Scientist: The surface in question is a mostly helical face of a DUF2089 family protein from Alistipes sp., where charged side chains surround a small hydrophobic patch. An antibody Fv covers it.

The target: MATKKLPKVCPSCGGVLNVHMMHCTGCETTIEGDYVLPTLMRLSEEDQKFVYDFMMCSGSLKALAQKMGLSYPSVRNRLDELIDELGRLG

The starting Fv: VH: EVQLVESGGGLVQPDGSLRLSCAVSGYTFSEEFEINWIRQTPGKGLEWVASVDDDGDTDYNPSVKGRITISRDGSKNTFYLQMNSLRAEDTAVYYCAKKGFSYSGDAKIVWGQGTLVTVSS VL: DIQLTQSPSSLSASVGDRVTITCRASKSVEYYGRLYLNWYQQKPGRAPKLLIYAANRLESGVPSRFSGSGSGTDFTLTISSLQPEDFATYYCQQDLGKNRTFGQGTKVEIK

The predicted pose of the binder on its target:
Amino acid sequence: MATKKLPKVCPSCGGVLNVHMMHCTGCETTIEGDYVLPTLMRLSEEDQKFVYDFMMCSGSLKALAQKMGLSYPSVRNRLDELIDELGRLG
Amino acid sequence: EVQLVESGGGLVQPDGSLRLSCAVSGYTFSEEFEINWIRQTPGKGLEWVASVDDDGDTDYNPSVKGRITISRDGSKNTFYLQMNSLRAEDTAVYYCAKKGFSYSGDAKIVWGQGTLVTVSS
Amino acid sequence: DIQLTQSPSSLSASVGDRVTITCRASKSVEYYGRLYLNWYQQKPGRAPKLLIYAANRLESGVPSRFSGSGSGTDFTLTISSLQPEDFATYYCQQDLGKNRTFGQGTKVEIK
């Protein structure tokens, strides 16, 4: 089965999507409400990939830079910009 | 205010040695930063030479590795560029520049005025 | 190493002209959706001054007539209405690789 990505933006008006309904895959229970996405889920896919790789290096930017063959400033700048984006979403 | 002052440039013979200094002021001890040496010649334009960060980790342009060493005075805010086995192609204006990071302090890049190194016979 | 090639090497323009300078990288300078391409301005006898970082972000204190665009390997610096103080040499620079590299420069001269 193809993996579907969670939509986060309304295809009609471009507004932010909330979660209205969840379905239990083990039974027929549905849960309805108005649930905002957690802040980390609202990050772009690229931001989420960076967070994952950063955490897999135990939070070491130098280890991440070395693993990726990149300059330390490049990974540092990427983290700083992510932190700024998180501050805007908060 | 962050300020950088280069010194130690001058005329040197081929295969000679010279040590450049970069005195950095106006930053706090706890800041993350990187000190860079960048040189400029009419033929090659701007060329990154070496860097050292606040932890003492260094990186070098492959073209100068083995002949040029960047270092820091442990108790002072002075950074050095030791240049050995100098060649005519090393003739340039040498700038030091401090790059900060916004998460830990000022993210601005600040340049010194440059110091001229001339390698001639 | 990532090599940067600028075009043109020099140009002549008048005050008020729109000026466009291009920079091509030998490899992509994009990582995690961020473009690691910067633009510097340099006047004779002075150190370079950062204008644009991350391809299209204006450095603090830089006039809005400067703008950057591009993706992957192809980048453009634009000056929408050239001013007398803009006659200078412009360099692109990448800071993704460990060996940070500059383009060869583009000299903008008064016509």

Binder residues carry HC or LC, for heavy or light chain, and unprefixed residues are the target's. Numbering runs sequentially along each chain, without an antibody scheme.

Colleague: All the structures and outcomes here are computed predictions, untested by experiment.

Scientist: Any binding penalty from HC Y103W + LC Y31F? At the start, HC Y103 rests on I83 and LC Y31 on L70.

Colleague: None; a bonus is predicted, and this variant becomes the incumbent, the design that further swaps build on. LC F31 settles among F50, M68, L70, V75 and R78, while HC W103 only grazes the target. Shedding the hydroxyl may suit that largely hydrophobic patch, though neither swap is isolated.

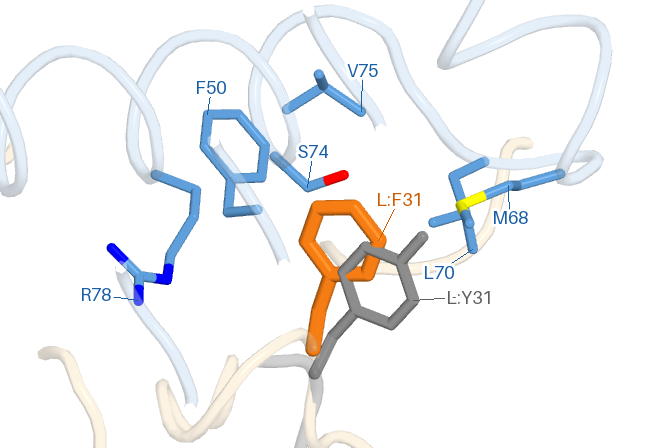
LC Y31F beside F50, M68, L70 and V75, with the old side chain gray, the new one orange and target residues blue. In every panel, a dashed line is a polar contact in that particular model; a bond that most other predictions lack is treated as absent in the text.

Scientist: HC S102 skims D80, HC W103 skims D80, I83 and D84, and LC G97 just reaches S71. How would HC S102W + HC W103Y + LC G97M change the interaction?

Colleague: It is predicted to strengthen it, so all three carry forward. HC W102 lies against N77 with a backbone hydrogen bond, and HC Y103 meets D80, E81 and D84, hydrogen-bonding to E81. LC M97 stays peripheral. Fuller coverage of that helix plausibly explains the joint gain.

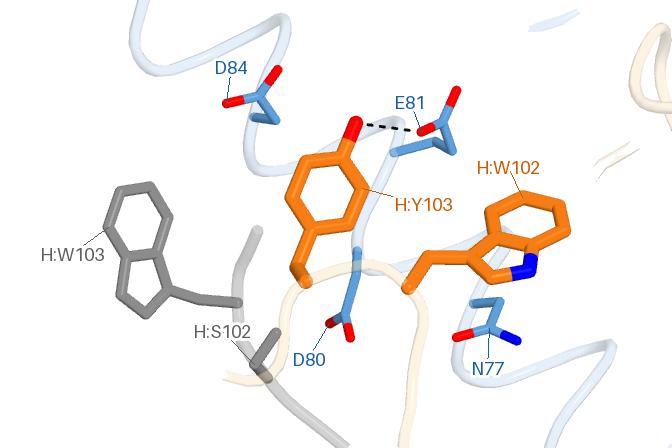
HC W103Y + HC S102W near N77, D80, E81 and D84, with the old binder laid onto the new pose.

Scientist: Evaluate HC F101Y + LC A55N against the incumbent. HC F101 covers P73, R76 and N77; LC A55 has no lasting contact.

Colleague: It probably outperforms the incumbent, and replaces it. HC Y101 touches the same residues and LC N55 stays off the target, so the contacts don't explain the gain.

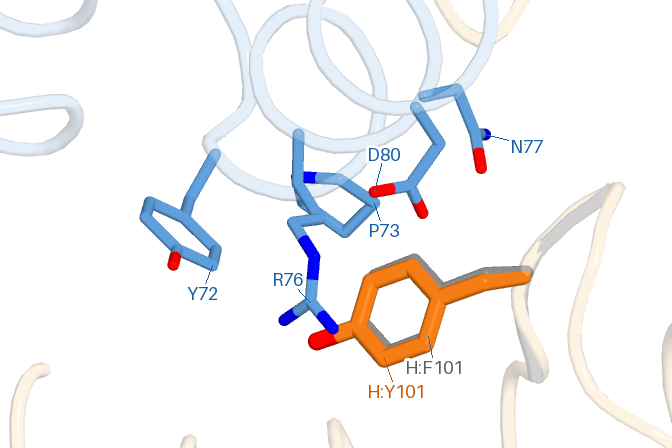
HC F101Y beside P73, R76 and N77.

Scientist: HC Y103 now hydrogen-bonds to E81 and D84. LC Y32 nestles among K49, F50, D53 and R78, with a hydrogen bond to D53 and a backbone one to R78. Does HC Y103T + LC Y32H disrupt association?

Colleague: Yes, modelled association is severely disrupted. HC T103 loses contact, and LC H32 turns to E46 and R78, leaving K49, F50 and D53. Losing either tyrosine's fit could be responsible. The incumbent stays.

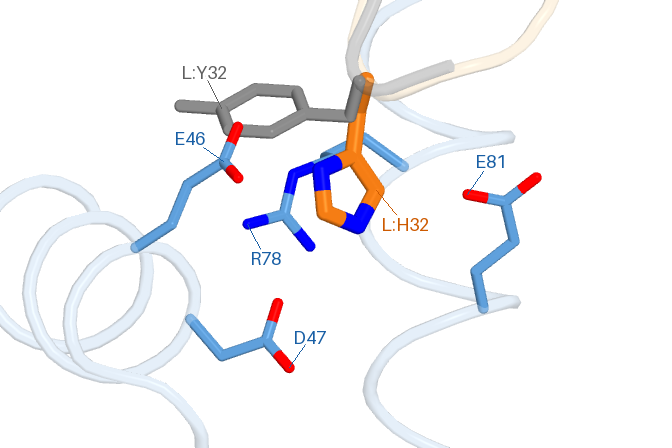
LC Y32H near E46 and R78, with the old binder laid onto the new pose.

Scientist: Might you tell me whether HC W102R + LC Y32L makes a weaker binder? It replaces the tryptophan on N77 and the tyrosine bonded to D53.

Colleague: Yes, a far weaker one in the prediction, so it is dropped. HC R102 forms a salt bridge with D84, but HC Y103 lets go of E81. LC L32 keeps F50 and R78 yet has no hydroxyl for D53. The new charge pair apparently can't cover those losses.

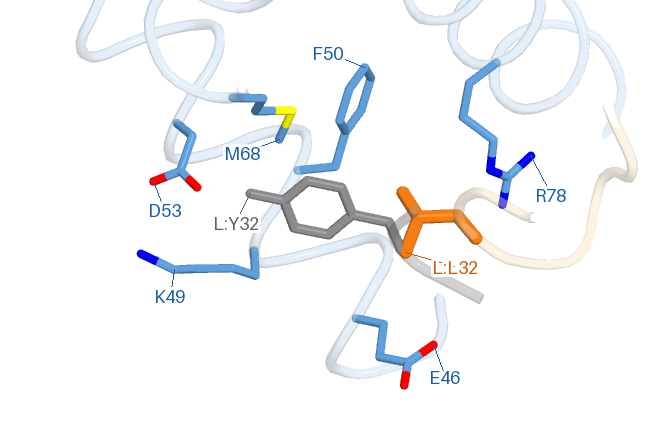
LC Y32L among E46, F50, D53 and R78.

Scientist: Any penalty from HC E34A + HC W102R + LC F31Y? HC E34 touches P73, HC W102 holds N77, and LC F31 fills the hydrophobic patch.

Colleague: Yes, a predicted penalty, and the incumbent stands. HC A34 loses P73, HC R102 trades N77 for D80 and D84, and LC Y31 loses M68. The setback is smaller than in the previous variant, perhaps because LC Y32 is intact.

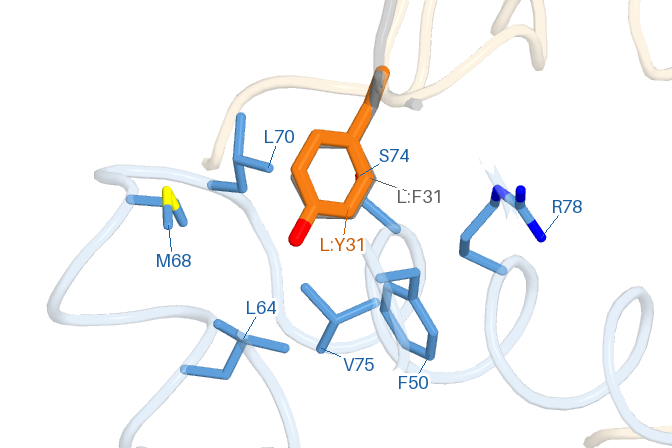
LC F31Y among F50, M68, L70 and V75.

Scientist: HC Y101 lies over P73, R76 and N77. LC R34 pairs with D47 and E81 but sits near the like-charged R78. How would HC Y101R + LC R34W change the interaction?

Colleague: It is expected to weaken it, so neither swap is kept. HC R101 pairs with D80 but brings its charge close to R76. LC W34 still leans on R78 and E81, without salt bridges. The variant seems to exchange one repulsion for another while giving up useful contacts.

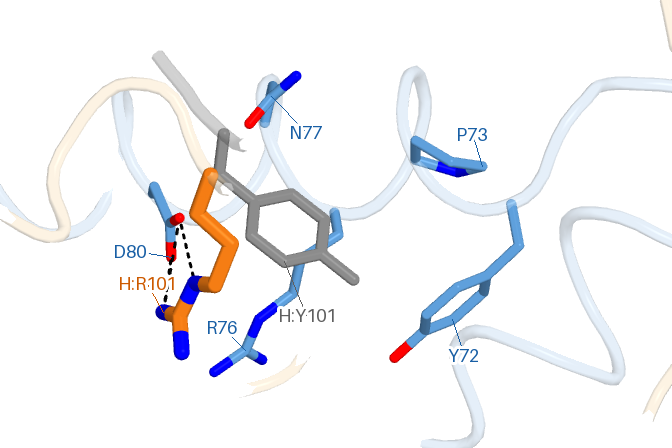
HC Y101R near P73, R76 and D80.

Scientist: Evaluate LC M97F + LC K98H. In this third light-chain loop, LC M97 brushes G69, L70 and S71, while LC K98 touches G69 and L70 and bonds backbone to backbone with G69.

Colleague: It probably matches the incumbent, which stays. LC F97 picks up L70 as LC H98 releases it, and the G69 bond survives. The L70 contacts may offset each other, and a backbone bond need not depend on the side chain.

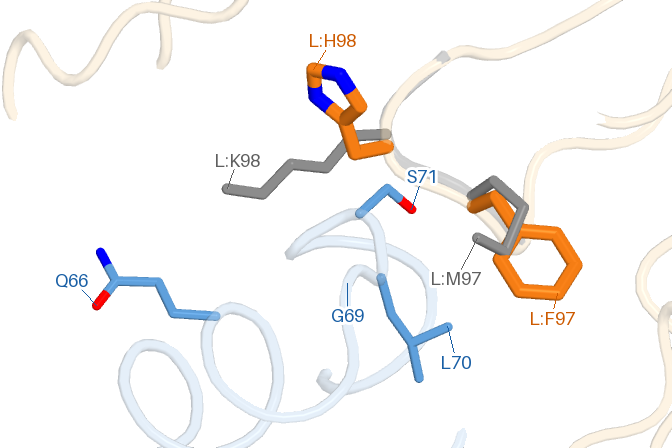
LC K98H + LC M97F beside G69, L70 and S71.

Scientist: Does HC E32D + HC W102L + LC M97L disrupt association? HC E32 pairs with R76, HC W102 sits on N77, and LC M97 skirts the loop around L70.

Colleague: Yes, predicted association suffers badly, and the variant is set aside. HC D32 keeps its salt bridge, HC L102 keeps N77, and LC L97 remains marginal. However, HC Y101 loses N77 and HC Y103 its E81 hydrogen bond. The tryptophan may brace its neighbors, but these contacts hardly explain so large a drop.

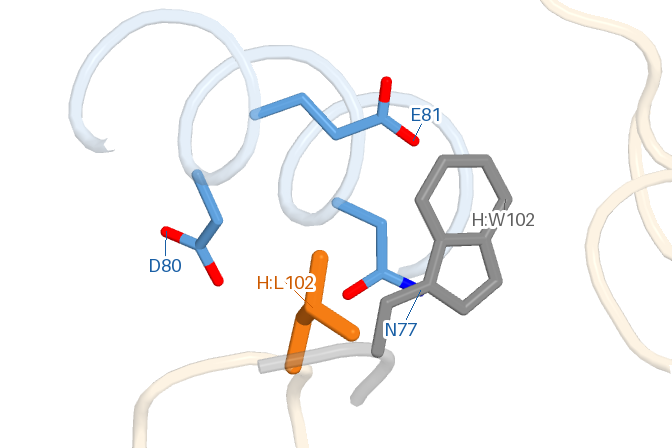
HC W102L beside N77, D80 and E81.

Scientist: I wonder whether LC Y32D + LC L96Y makes a weaker binder. LC Y32 occupies its site by F50 and D53; LC L96 rests on L70, with backbone hydrogen bonds to S71 and S74.

Colleague: Yes, much weaker by prediction, so the incumbent holds. The variant can't be placed reliably on the target, which leaves no contacts to interpret or to divide the blame.

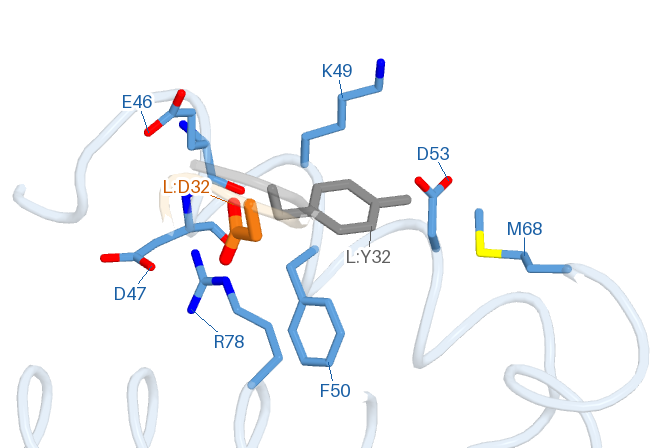
LC Y32D near F50, D53 and R78, with the variant laid onto the earlier design's pose.

Scientist: Any penalty from HC D53L + HC Y103L? HC D53 forms a salt bridge with K62, and HC Y103 spans D80, E81 and D84.

Colleague: None; it's a computed bonus, and this becomes the incumbent. HC L53 lies against Y72, while HC L103 touches D80 and D84 without hydrogen bonds. HC D55 and HC D57 still pair with K62, so a spare charge may have been traded for useful hydrophobic contact. The credit can't be separated, though.

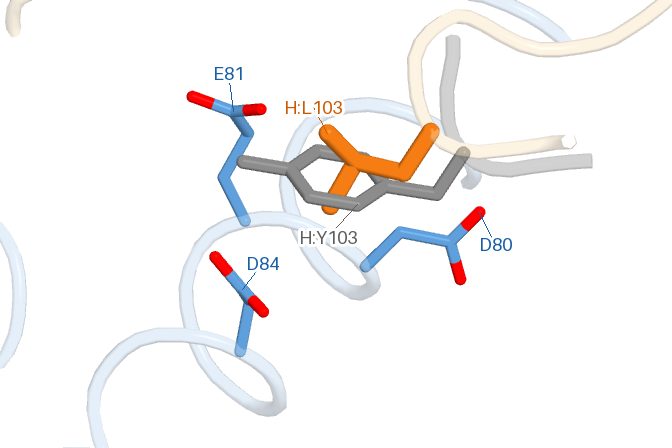
HC Y103L beside D80, E81 and D84.

Scientist: HC Y101 covers P73, R76 and N77, HC W102 now spans N77 and E81, and LC R57 pairs with E81. How would HC Y101N + HC W102R + LC R57S change the interaction?

Colleague: It would weaken it greatly, according to the prediction, and isn't kept. HC N101 only grazes R76 and D80, HC R102 rests on D80, and LC S57 falls out of reach. Removing both rings and a salt bridge probably leaves that helix poorly held.

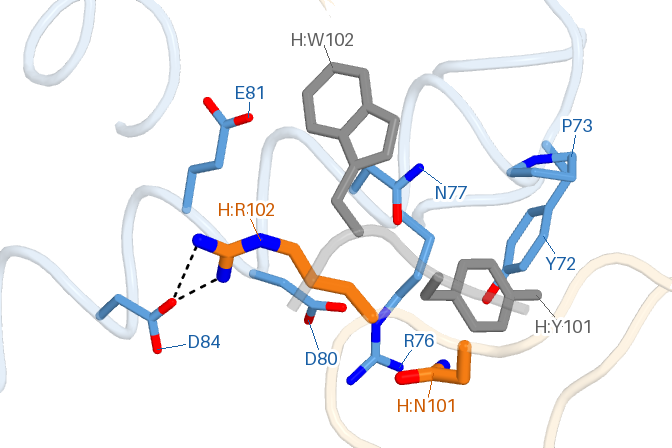
HC Y101N + HC W102R near R76, N77, D80 and E81.

Scientist: Evaluate HC Y101Q + LC Y32N, which replaces the tyrosine over P73 and the one bonded to D53.

Colleague: It probably underperforms the incumbent by a wide margin, and is discarded. HC Q101 has no stable contact, LC N32 shifts to R78 and E81, and HC W102 loses N77. Amides can hydrogen-bond, but presumably can't supply the rings' broad surfaces.

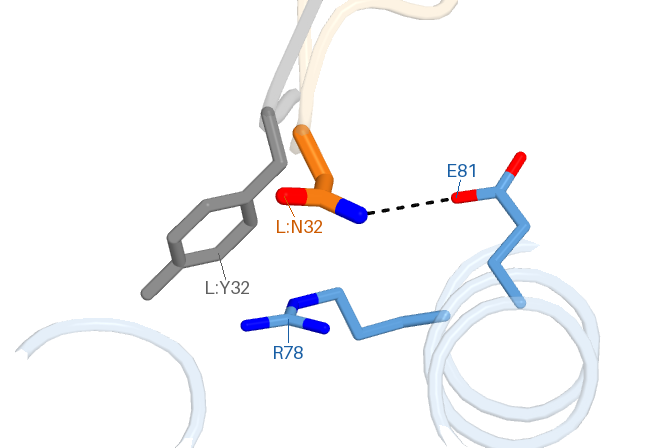
LC Y32N near R78 and E81, with the old binder laid onto the new pose.

Scientist: Does HC Y101F + HC W102S disrupt association? Together those residues cover P73, R76, N77 and E81.

Colleague: Yes, heavily in the model, so the incumbent remains. HC F101 touches Y72, P73 and R76, HC S102 merely brushes D80, and neither holds N77. Lost tryptophan bulk is a likely cause, though the missing hydroxyl may contribute.

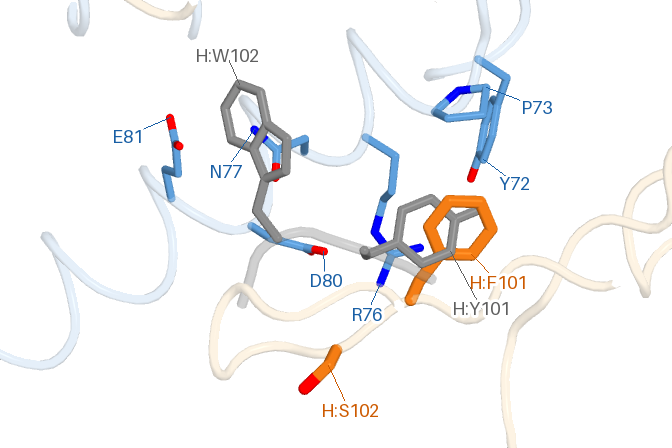
HC Y101F + HC W102S near P73, R76, N77 and D80.

Scientist: Could you tell me whether HC Y101F + HC L103Y + LC R57K gives a weaker binder? HC Y101 sits over P73, R76 and N77, HC L103 meets D80 and D84, and LC R57 bridges to E81.

Colleague: Yes, predicted binding is far weaker, and nothing carries forward. HC F101 keeps the same partners and HC Y103 adds E81, but LC K57 scarcely reaches E81 and HC W102 loses it. Lysine may lack arginine's reach and geometry here, although none of these swaps is tested alone.

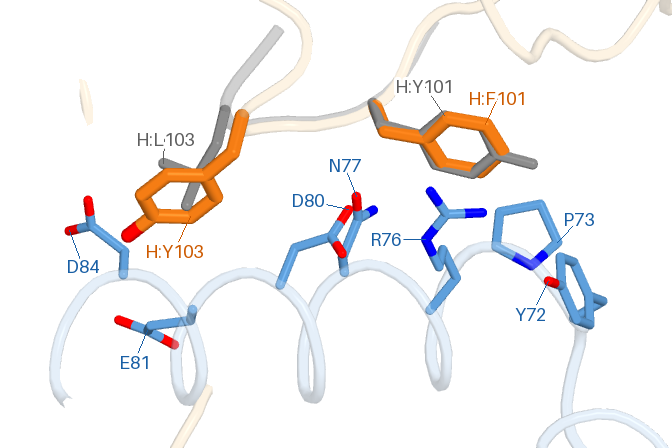
HC Y101F + HC L103Y near P73, N77, E81 and D84.

Scientist: Any penalty from HC W102S + LC M97P? HC W102 lies on N77 and E81, while LC M97 lightly touches G69, L70 and S71.

Colleague: Yes, a large predicted penalty; the incumbent stays. HC S102 is off the target, HC Y101 loses N77 and HC L103 loses D80. LC P97 remains peripheral, but LC K98 loses its G69 bond. Serine may leave the heavy-chain loop unsupported, and proline may distort the light-chain one.

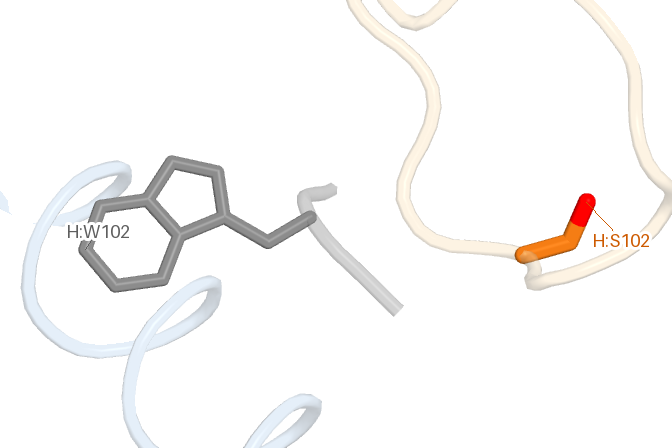
HC W102S, with the old binder laid onto the new pose and no target residue close enough to draw.

Scientist: HC D57 pairs with K62, LC Y32 sits among K49, F50, D53 and R78, and LC G33 grazes E46. How would HC D57W + LC Y32D + LC G33R change the interaction?

Colleague: It is predicted to weaken it sharply, and is rejected. HC W57 touches K62 without a charge pair, and LC R33 finds no steady partner. LC D32 forms a salt bridge with R78 but abandons the rest of its site, while HC Y101 and HC W102 also loosen. Matching a charge seems a poor substitute for the tyrosine's fit.

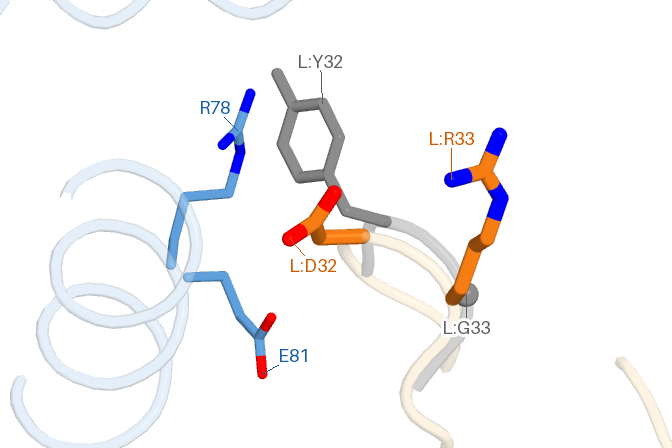
LC Y32D + LC G33R near R78 and E81, with the old binder laid onto the new pose.

Scientist: Which design comes out best overall?

Colleague: The incumbent, which differs from the start by HC D53L + HC F101Y + HC S102W + HC Y103L + LC Y31F + LC A55N + LC G97M. It is predicted to be far better than the start, with a confidently modelled interface.

Its sequence: VH: EVQLVESGGGLVQPDGSLRLSCAVSGYTFSEEFEINWIRQTPGKGLEWVASVLDDGDTDYNPSVKGRITISRDGSKNTFYLQMNSLRAEDTAVYYCAKKGYWLSGDAKIVWGQGTLVTVSS VL: DIQLTQSPSSLSASVGDRVTITCRASKSVEFYGRLYLNWYQQKPGRAPKLLIYANNRLESGVPSRFSGSGSGTDFTLTISSLQPEDFATYYCQQDLMKNRTFGQGTKVEIK

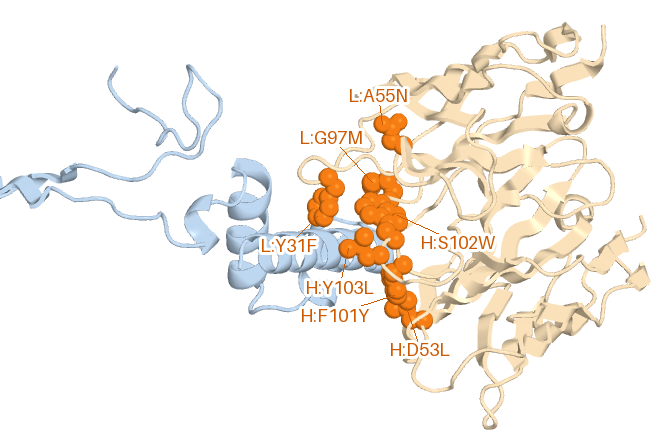
The whole final complex, with the target pale blue, the binder pale orange and side chains that differ from the start as orange spheres.

Scientist: So what does this target want from a binder?

Colleague: The predictions favor aromatic side chains in two places. In the first light-chain loop, LC F31 fills the patch around M68 and L70, and LC Y32 offers a ring to F50 and a hydrogen bond to D53. In the third heavy-chain loop, HC Y101 and HC W102 cover the helix from P73 to E81. Leucine suits HC 53, against Y72, in combination with leucine at HC 103.

Around these, they favor acids facing K62 and R76, arginines at LC 34 and LC 57 facing E81, and backbone bonds from the third light-chain loop to G69 and S71, where LC 97 and LC 98 allow some variety.

They disfavor replacing LC Y32, HC Y101 or HC W102, even for a new salt bridge, and giving up the arginines at E81. Every such variant fares worse, though swaps always come in groups, so each position's share remains an inference.